# Substitutions in a minibinder against a Sel1 repeat protein

Target, a Sel1 repeat family protein from Pseudomonadota: MNRLLLVLMLVAGAANAQTNEQTIRICDDKGCSDRPRSSATFDPMHDDNPEETQRLAALAEIARKDPRAAYDLALRYFRGDGVKRDSYMAIKWMREAGDRGVPDAHLALGRFYLMGVEEMGSDPAEAEKWLSLAAARGDKEAEKLLTEARAAKKTEQELYRWREAYRKSWFGWWASGYSYHWYWGPAGWYYR

Starting minibinder, 83 residues: MSEALRRLRRVLRRVEENFEDGFDDDDVDYDDFDDLDIDELRRLYRAAEDILEDEDPDDEVAFEKRWVAERIFRRAFRRLLRR

Structure prediction before any mutation:
């Protein structure tokens, strides 16, 4: 499945724009434009939109009082949704949500540390810590992940092979599987 | 080539050269990667990806290299989060 088709639809809508500046996708030939990196340096359309920047700043202010907004910021940084994609900022915000007790953050942190995202590598010991918190609350997916990780941890190599078999699924949860709590609407951010 | 990249290449070469005799993970000096900032770590990751993507993921030596690289990145990232 290639994301090139989605980009082509957007480009077709702006055919007269000729916005071929330095930020064009480097993977010209076969649409290797799926910004797998946290930096999202090849996302030219988004980077300097002051309105989106102000929206995310407002969400960050909400996060001071409601840590579920920190959870949402983490997802938005990971997805590049209203902000340049940045997996480093994503995990920093998700850890804040997890430290402040957001239940969904514990499972998300577990998957993040198991899958390892780009330059951050995986960290199964950290994953186990977060998954244990979720499992202690009765989260069945966290219980399953802990059981499977422990069964695979005969050697670090066997644990690594297990993680590689499921890494794309865990990435998919961060990319689109987790829902936001706060959404942008006509009157500003609203909780749903 | 950055110093970190040269060190990474040396580690991966040692994995390859010592695979038949049993590469000992304890021989890797993970401290060599402790002081990278996020931009340096990102550049190192891209370089590692380029080195390793040409190799068959089912090959045992290639798998060992990927596993060792993973540990390097994990340690380096843990130190970044503590700052």
């Amino acid at each position: 499945m290639n994301r090139l088709l989605l980009v082509l639809m957007l480009v077709a809508g702006a055919a007269n724009a000729q916005t071929n500046e330095q930020t064009i996708r480097i993977c010209d030939d076969k649409g290797c434009s799926d910004r797998p990196r946290s930096s999202a340096t090849f996302d030219p359309m988004h980077d300097d939109n002051p309105e989106e920047t102000q929206r995310l700043a407002a969400l960050a202010e909400i996060a001071r009082k409601d840590p579920r907004a920190a959870y949402d910021l983490a997802l938005r940084y990971f997805r590049g949704d209203g902000v340049k994609r940045d997996s480093y900022m994503a995990i920093k915000w998700m850890r804040e949500a997890g430290d402040r007790g957001v239940p969904d953050a514990h499972l998300a942190l577990g998957r993040f540390y198991l899958m390892g995202v780009e330059e951050m590598g995986s960290d199964p010991a950290e994953a186990e810590k977060w998954l244990s918190l979720a499992a202690a609350r009765g989260d069945k997916e966290a219980e399953k992940l802990l059981t499977e990780a422990r069964a695979a941890k005969k050697t670090e190599q066997e644990l690594y092979r297990w993680r590689e078999a499921y890494r794309k699924s865990w990435f998919g949860w961060w990319a689109s599987g987790y829902s936001y709590h706060w959404y942008w609407g006509p009157a500003g951010w609203y909780y749903r | 080539m950055s110093e970190a990249l040269r060190r990474l290449r040396r580690v991966l070469r040692r994995v390859e050269e010592n695979f038949e005799d049993g590469f000992d993970d304890d021989d890797v000096d993970y401290d060599d990667f402790d002081d990278l900032d996020i931009d340096e770590l990102r550049r190192l990751y891209r370089a590692a990806e380029d080195i390793l993507e040409d190799e068959d993921p089912d090959d045992e030596v290639a798998f060992e290299k990927r596993w060792v690289a993973e540990r390097i990145f994990r340690r380096a990232f843990r130190r970044l989060l503590r700052r």

The site centred on an acidic target loop, E118 to D123, flanked by hydrophobic Y88 and I91 and by a helical stretch from E156 to R163. The binder met it with its second and third helices. All structures and binding outcomes here were computed predictions, with no experiments behind them.

## F to K at position 63, R to M at position 74

With both substitutions, the binder ended up weaker than the start in prediction. Binder F63 had rested against target Q157 and Y160, and binder R74 against target D123. The variant could not be placed reliably, and neither change could be blamed alone.

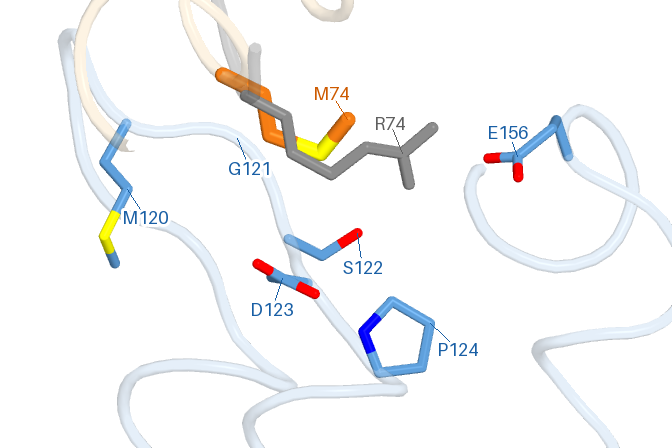
R to M at position 74 (old side chain gray, new orange), near target S122 and D123 (blue). Throughout, dashed lines are the polar contacts of just the one model drawn; the description keeps to bonds found in a majority of the models.

## Y to N at position 45, F to I at position 77

This variant lost predicted affinity, leaving the start as the running best. Binder Y45 had touched target E118 and E119, while binder F77 covered target Y88, I91 and M120. No dependable complex emerged, perhaps because removing two rings sacrificed too much contact surface.

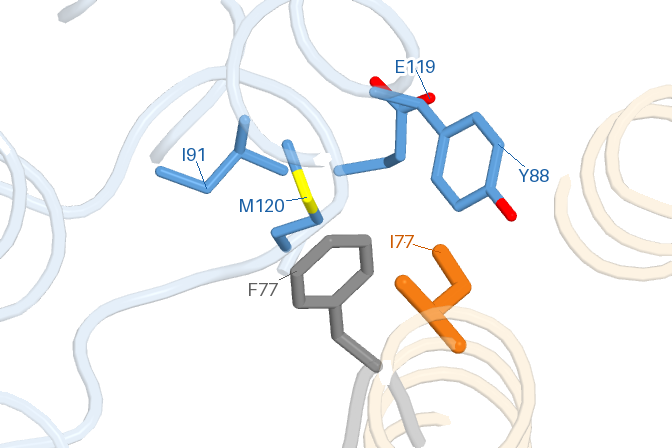
F to I at position 77, near target Y88, I91 and M120.

## R to K at position 42, R to V at position 74

The complex bearing this pair was likely tighter, and both substitutions were carried forward. Binder K42 preserved the salt bridges to target D86 and E119. Binder V74 touched target G121 as well as D123, although binder E70 lost a hydrogen bond to target S122. Compact valine may have suited the loop, but its contribution was not isolated.

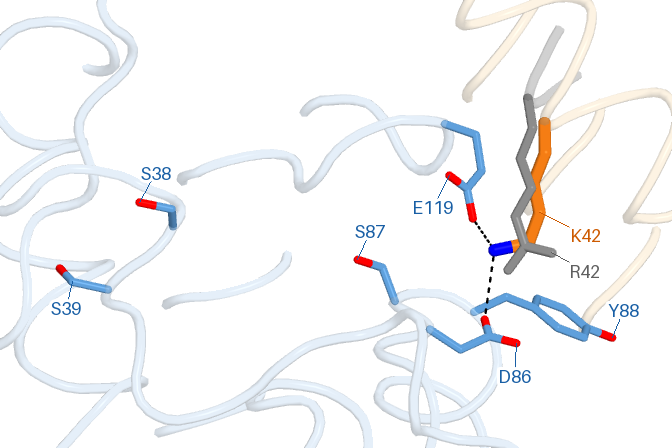
R to K at position 42, near target D86 and E119.

## I to P at position 38, F to D at position 73

These substitutions seemed to hurt predicted binding severely, leaving its geometry uncertain. Binder I38 had leaned on target Y88, while binder F73 only grazed target E119 and M120. Proline could have distorted the second helix, and aspartate could have repelled the acidic loop.

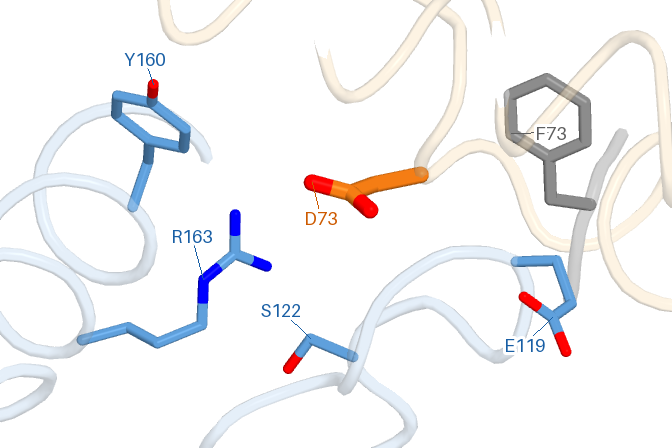
F to D at position 73, overlaid on the earlier pose, near target E119 and R163.

## L to K at position 41, F to L at position 77

Swapping in these residues gave a much weaker predicted binder with no reliable placement. Binder L41 had contacted target E119, and binder F77 had nestled among target Y88, I91, E119 and M120. Either the new charge or the missing ring might have spoiled that packing.

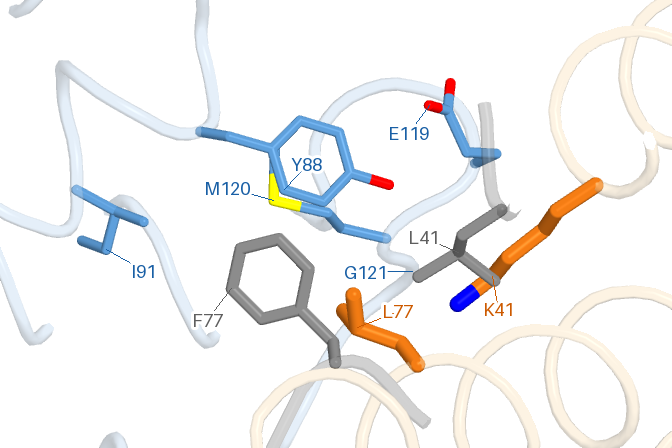
F to L at position 77 and L to K at position 41, near target Y88 and E119.

## F to W at position 77

Tryptophan brought a large loss of predicted affinity, and its contacts could not be established. Aromatic character alone was evidently insufficient: the double ring was probably too bulky for the space phenylalanine had occupied between target Y88 and M120.

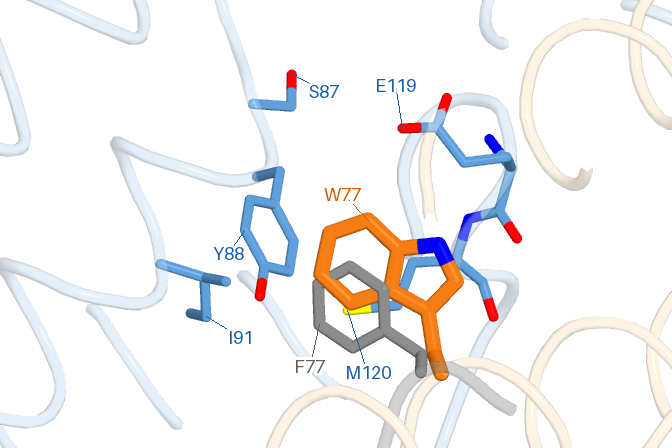
F to W at position 77, near target Y88, I91 and M120.

## Y to R at position 45

The complex with arginine here was likely far looser than with the running best. A positive charge might seem suited to target E118 and E119, yet no convincing arrangement formed. This suggested that tyrosine's fit against those glutamates mattered more than complementing their charge.

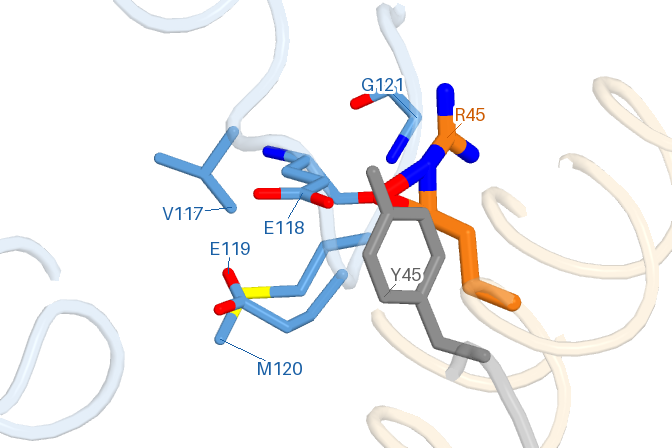
Y to R at position 45, near target E118 and E119.

## F to Y at position 77

Tyrosine seemed to help predicted binding and joined the running best. It retained phenylalanine's contacts with target Y88, E119 and M120, though not I91 in this model. Keeping a six-membered ring presumably preserved the fit, but the contacts did not explain the gain.

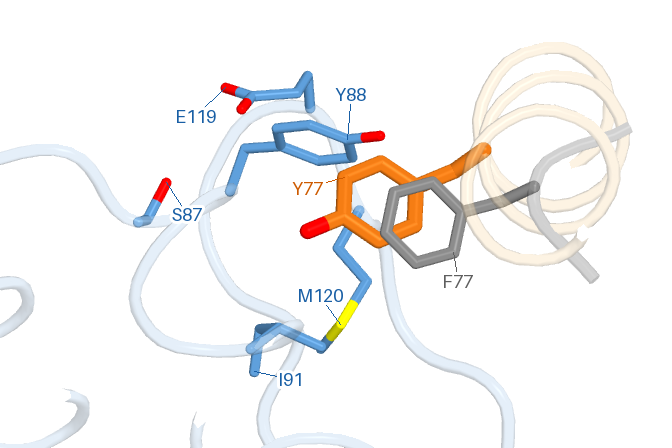
F to Y at position 77, near target Y88, E119 and M120.

## L to E at position 5, E to K at position 64

With these swaps, the binder came out stronger in prediction, and both were kept. Binder E64 had placed a negative charge near target E156, whereas K64 formed a salt bridge with it. Position 5, in the binder's first helix, had no consistent target contact before or after. Turning repulsion into attraction was a plausible explanation, although this variant did not separate the two changes.

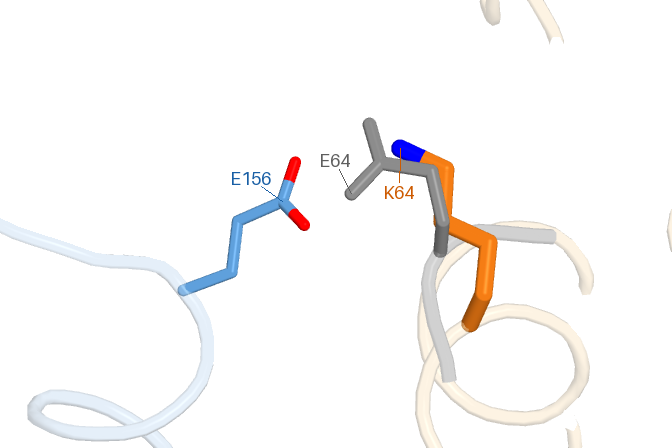
E to K at position 64, near target E156.

## R to Y at position 71

This variant showed a steep drop in predicted affinity. Binder R71 had hydrogen-bonded to the backbone of target S122. Tyrosine found no lasting contact and the binder shifted, suggesting that arginine's long reach had helped anchor the third helix.

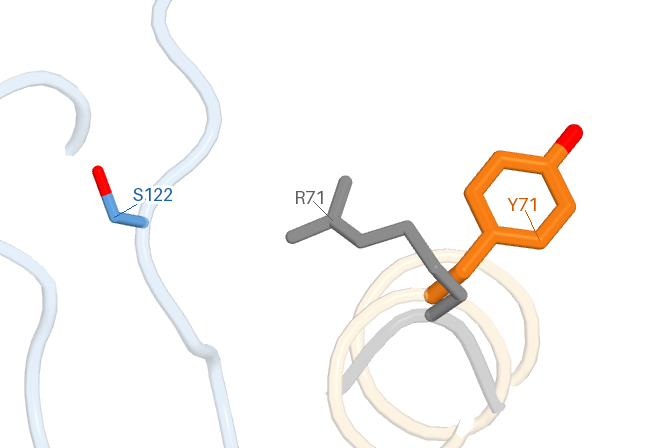
R to Y at position 71, near target S122.

## K to L at position 64

With leucine here, the complex was expected to be far looser than with the running best. The salt bridge to target E156 disappeared, the binder moved, and binder W67 lost its hydrogen bond to the same glutamate. Binder D25 also left the vicinity of target E156, but easing that repulsion apparently did not compensate.

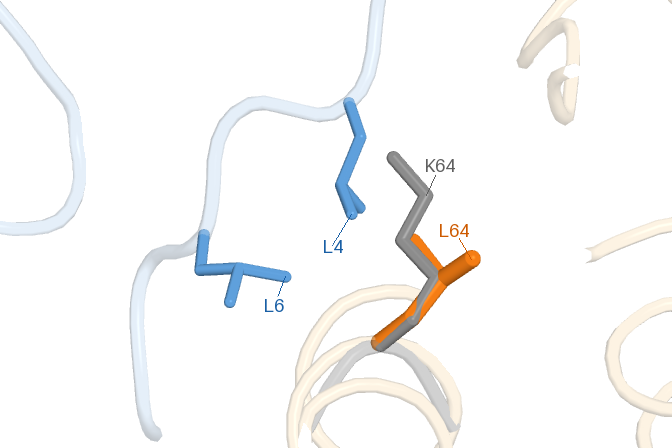
K to L at position 64, with the old binder overlaid on the new pose, near target L4 and L6.

## L to P at position 41, Y to F at position 45

This pair appeared to damage modelled binding badly. Binder P41 still touched target E119, and binder F45 still met target E118 and E119, but the binder sat differently. Those contacts did not explain the loss; either a proline-distorted helix or the missing hydroxyl might have been responsible.

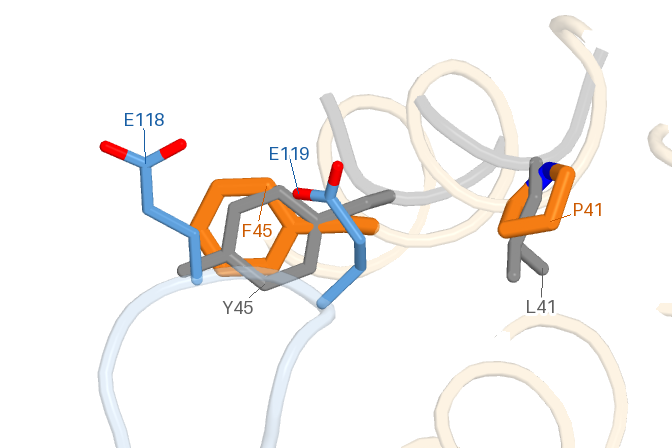
Y to F at position 45 and L to P at position 41, with the old binder overlaid on the new pose, near target E118 and E119.

## W to N at position 67, R to K at position 78

Introducing both substitutions left a weaker predicted binder. Binder K78 maintained the salt bridge to target D123. Binder N67 still hydrogen-bonded to target E156 but lacked tryptophan's packing against E156 and L159, a possible source of the loss.

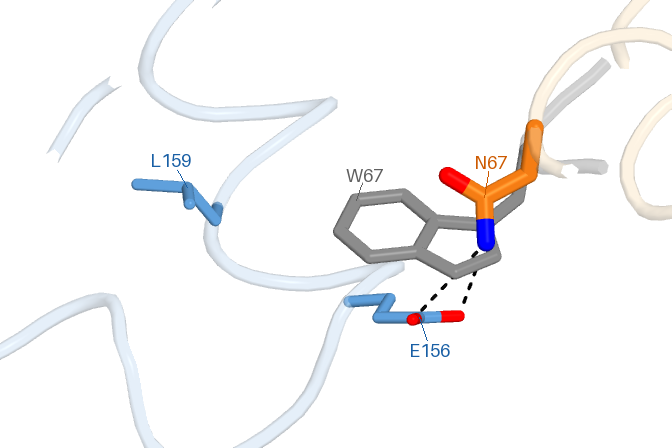
W to N at position 67, near target E156 and L159.

## R to K at position 78

Alone, this substitution gave roughly the same predicted affinity as the running best and was not kept. The salt bridge to target D123 survived a shift of the binder. Either positive residue apparently served, which implicated position 67 in the preceding loss.

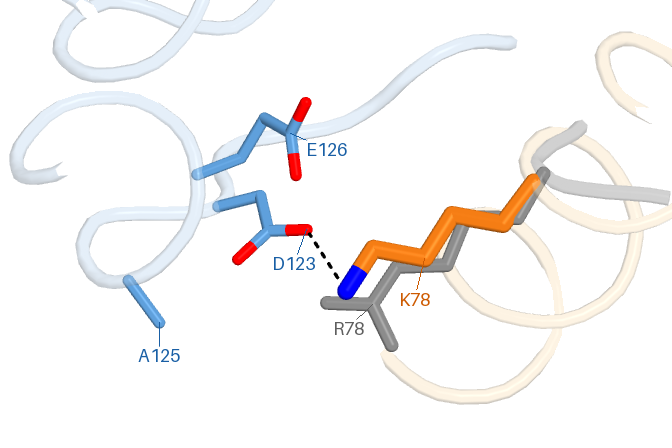
R to K at position 78, near target D123 and E126.

## F to Q at position 63

The complex bearing glutamine was likely much looser than with the running best, and its arrangement remained unresolved. Binder F63 had lain against target E156, Q157 and Y160. A flexible, polar side chain probably could not replace that flat, hydrophobic surface.

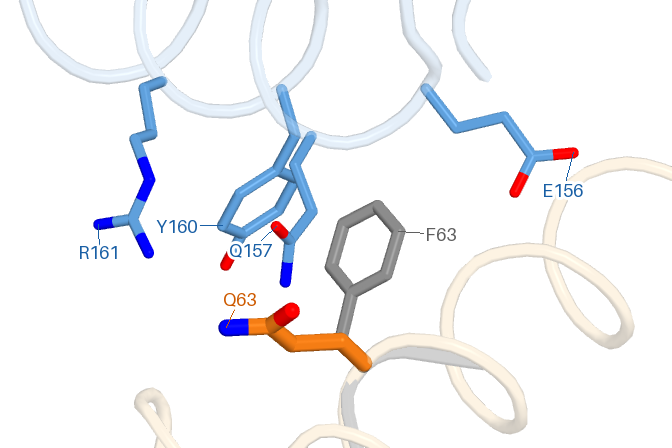
F to Q at position 63, overlaid on the earlier pose, near target Q157 and Y160.

## The final design

The best design overall was: MSEAERRLRRVLRRVEENFEDGFDDDDVDYDDFDDLDIDELKRLYRAAEDILEDEDPDDEVAFKKRWVAERIFVRAYRRLLRR

It carried L to E at position 5, R to K at position 42, E to K at position 64, R to V at position 74 and F to Y at position 77. Its interface was modelled confidently, and its predicted binding was far better than the start's.

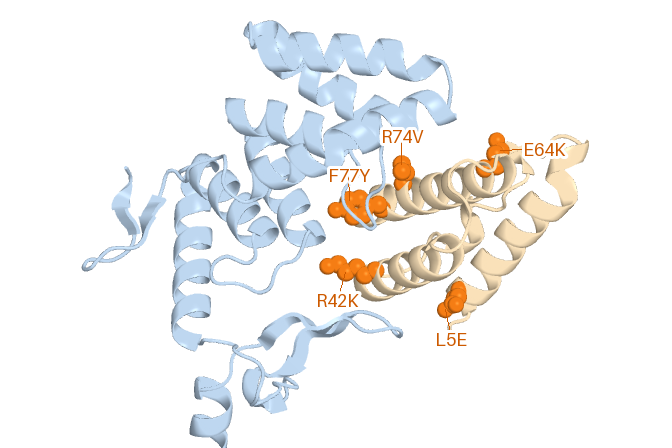
The final complex, with the target pale blue, the binder pale orange and the substituted side chains as orange spheres.

## What this target wants from a binder

Near target Y88 and M120, the predictions favored a single aromatic ring at binder position 77, with tyrosine ahead of phenylalanine. Along the acidic loop, they favored binder Y45 for packing, R71 for a backbone hydrogen bond, and either arginine or lysine at position 78. Binder K42 and V74 were favored as a pair.

Against the target helix bearing E156, the preferred binder had a positive K64 between the aromatic F63 and W67. The predictions argued against tryptophan at position 77, arginine at 45, tyrosine at 71, leucine at 64 and polar replacements at 63 or, less directly, 67. Prolines in the second helix also looked risky, although each was tried only alongside another substitution.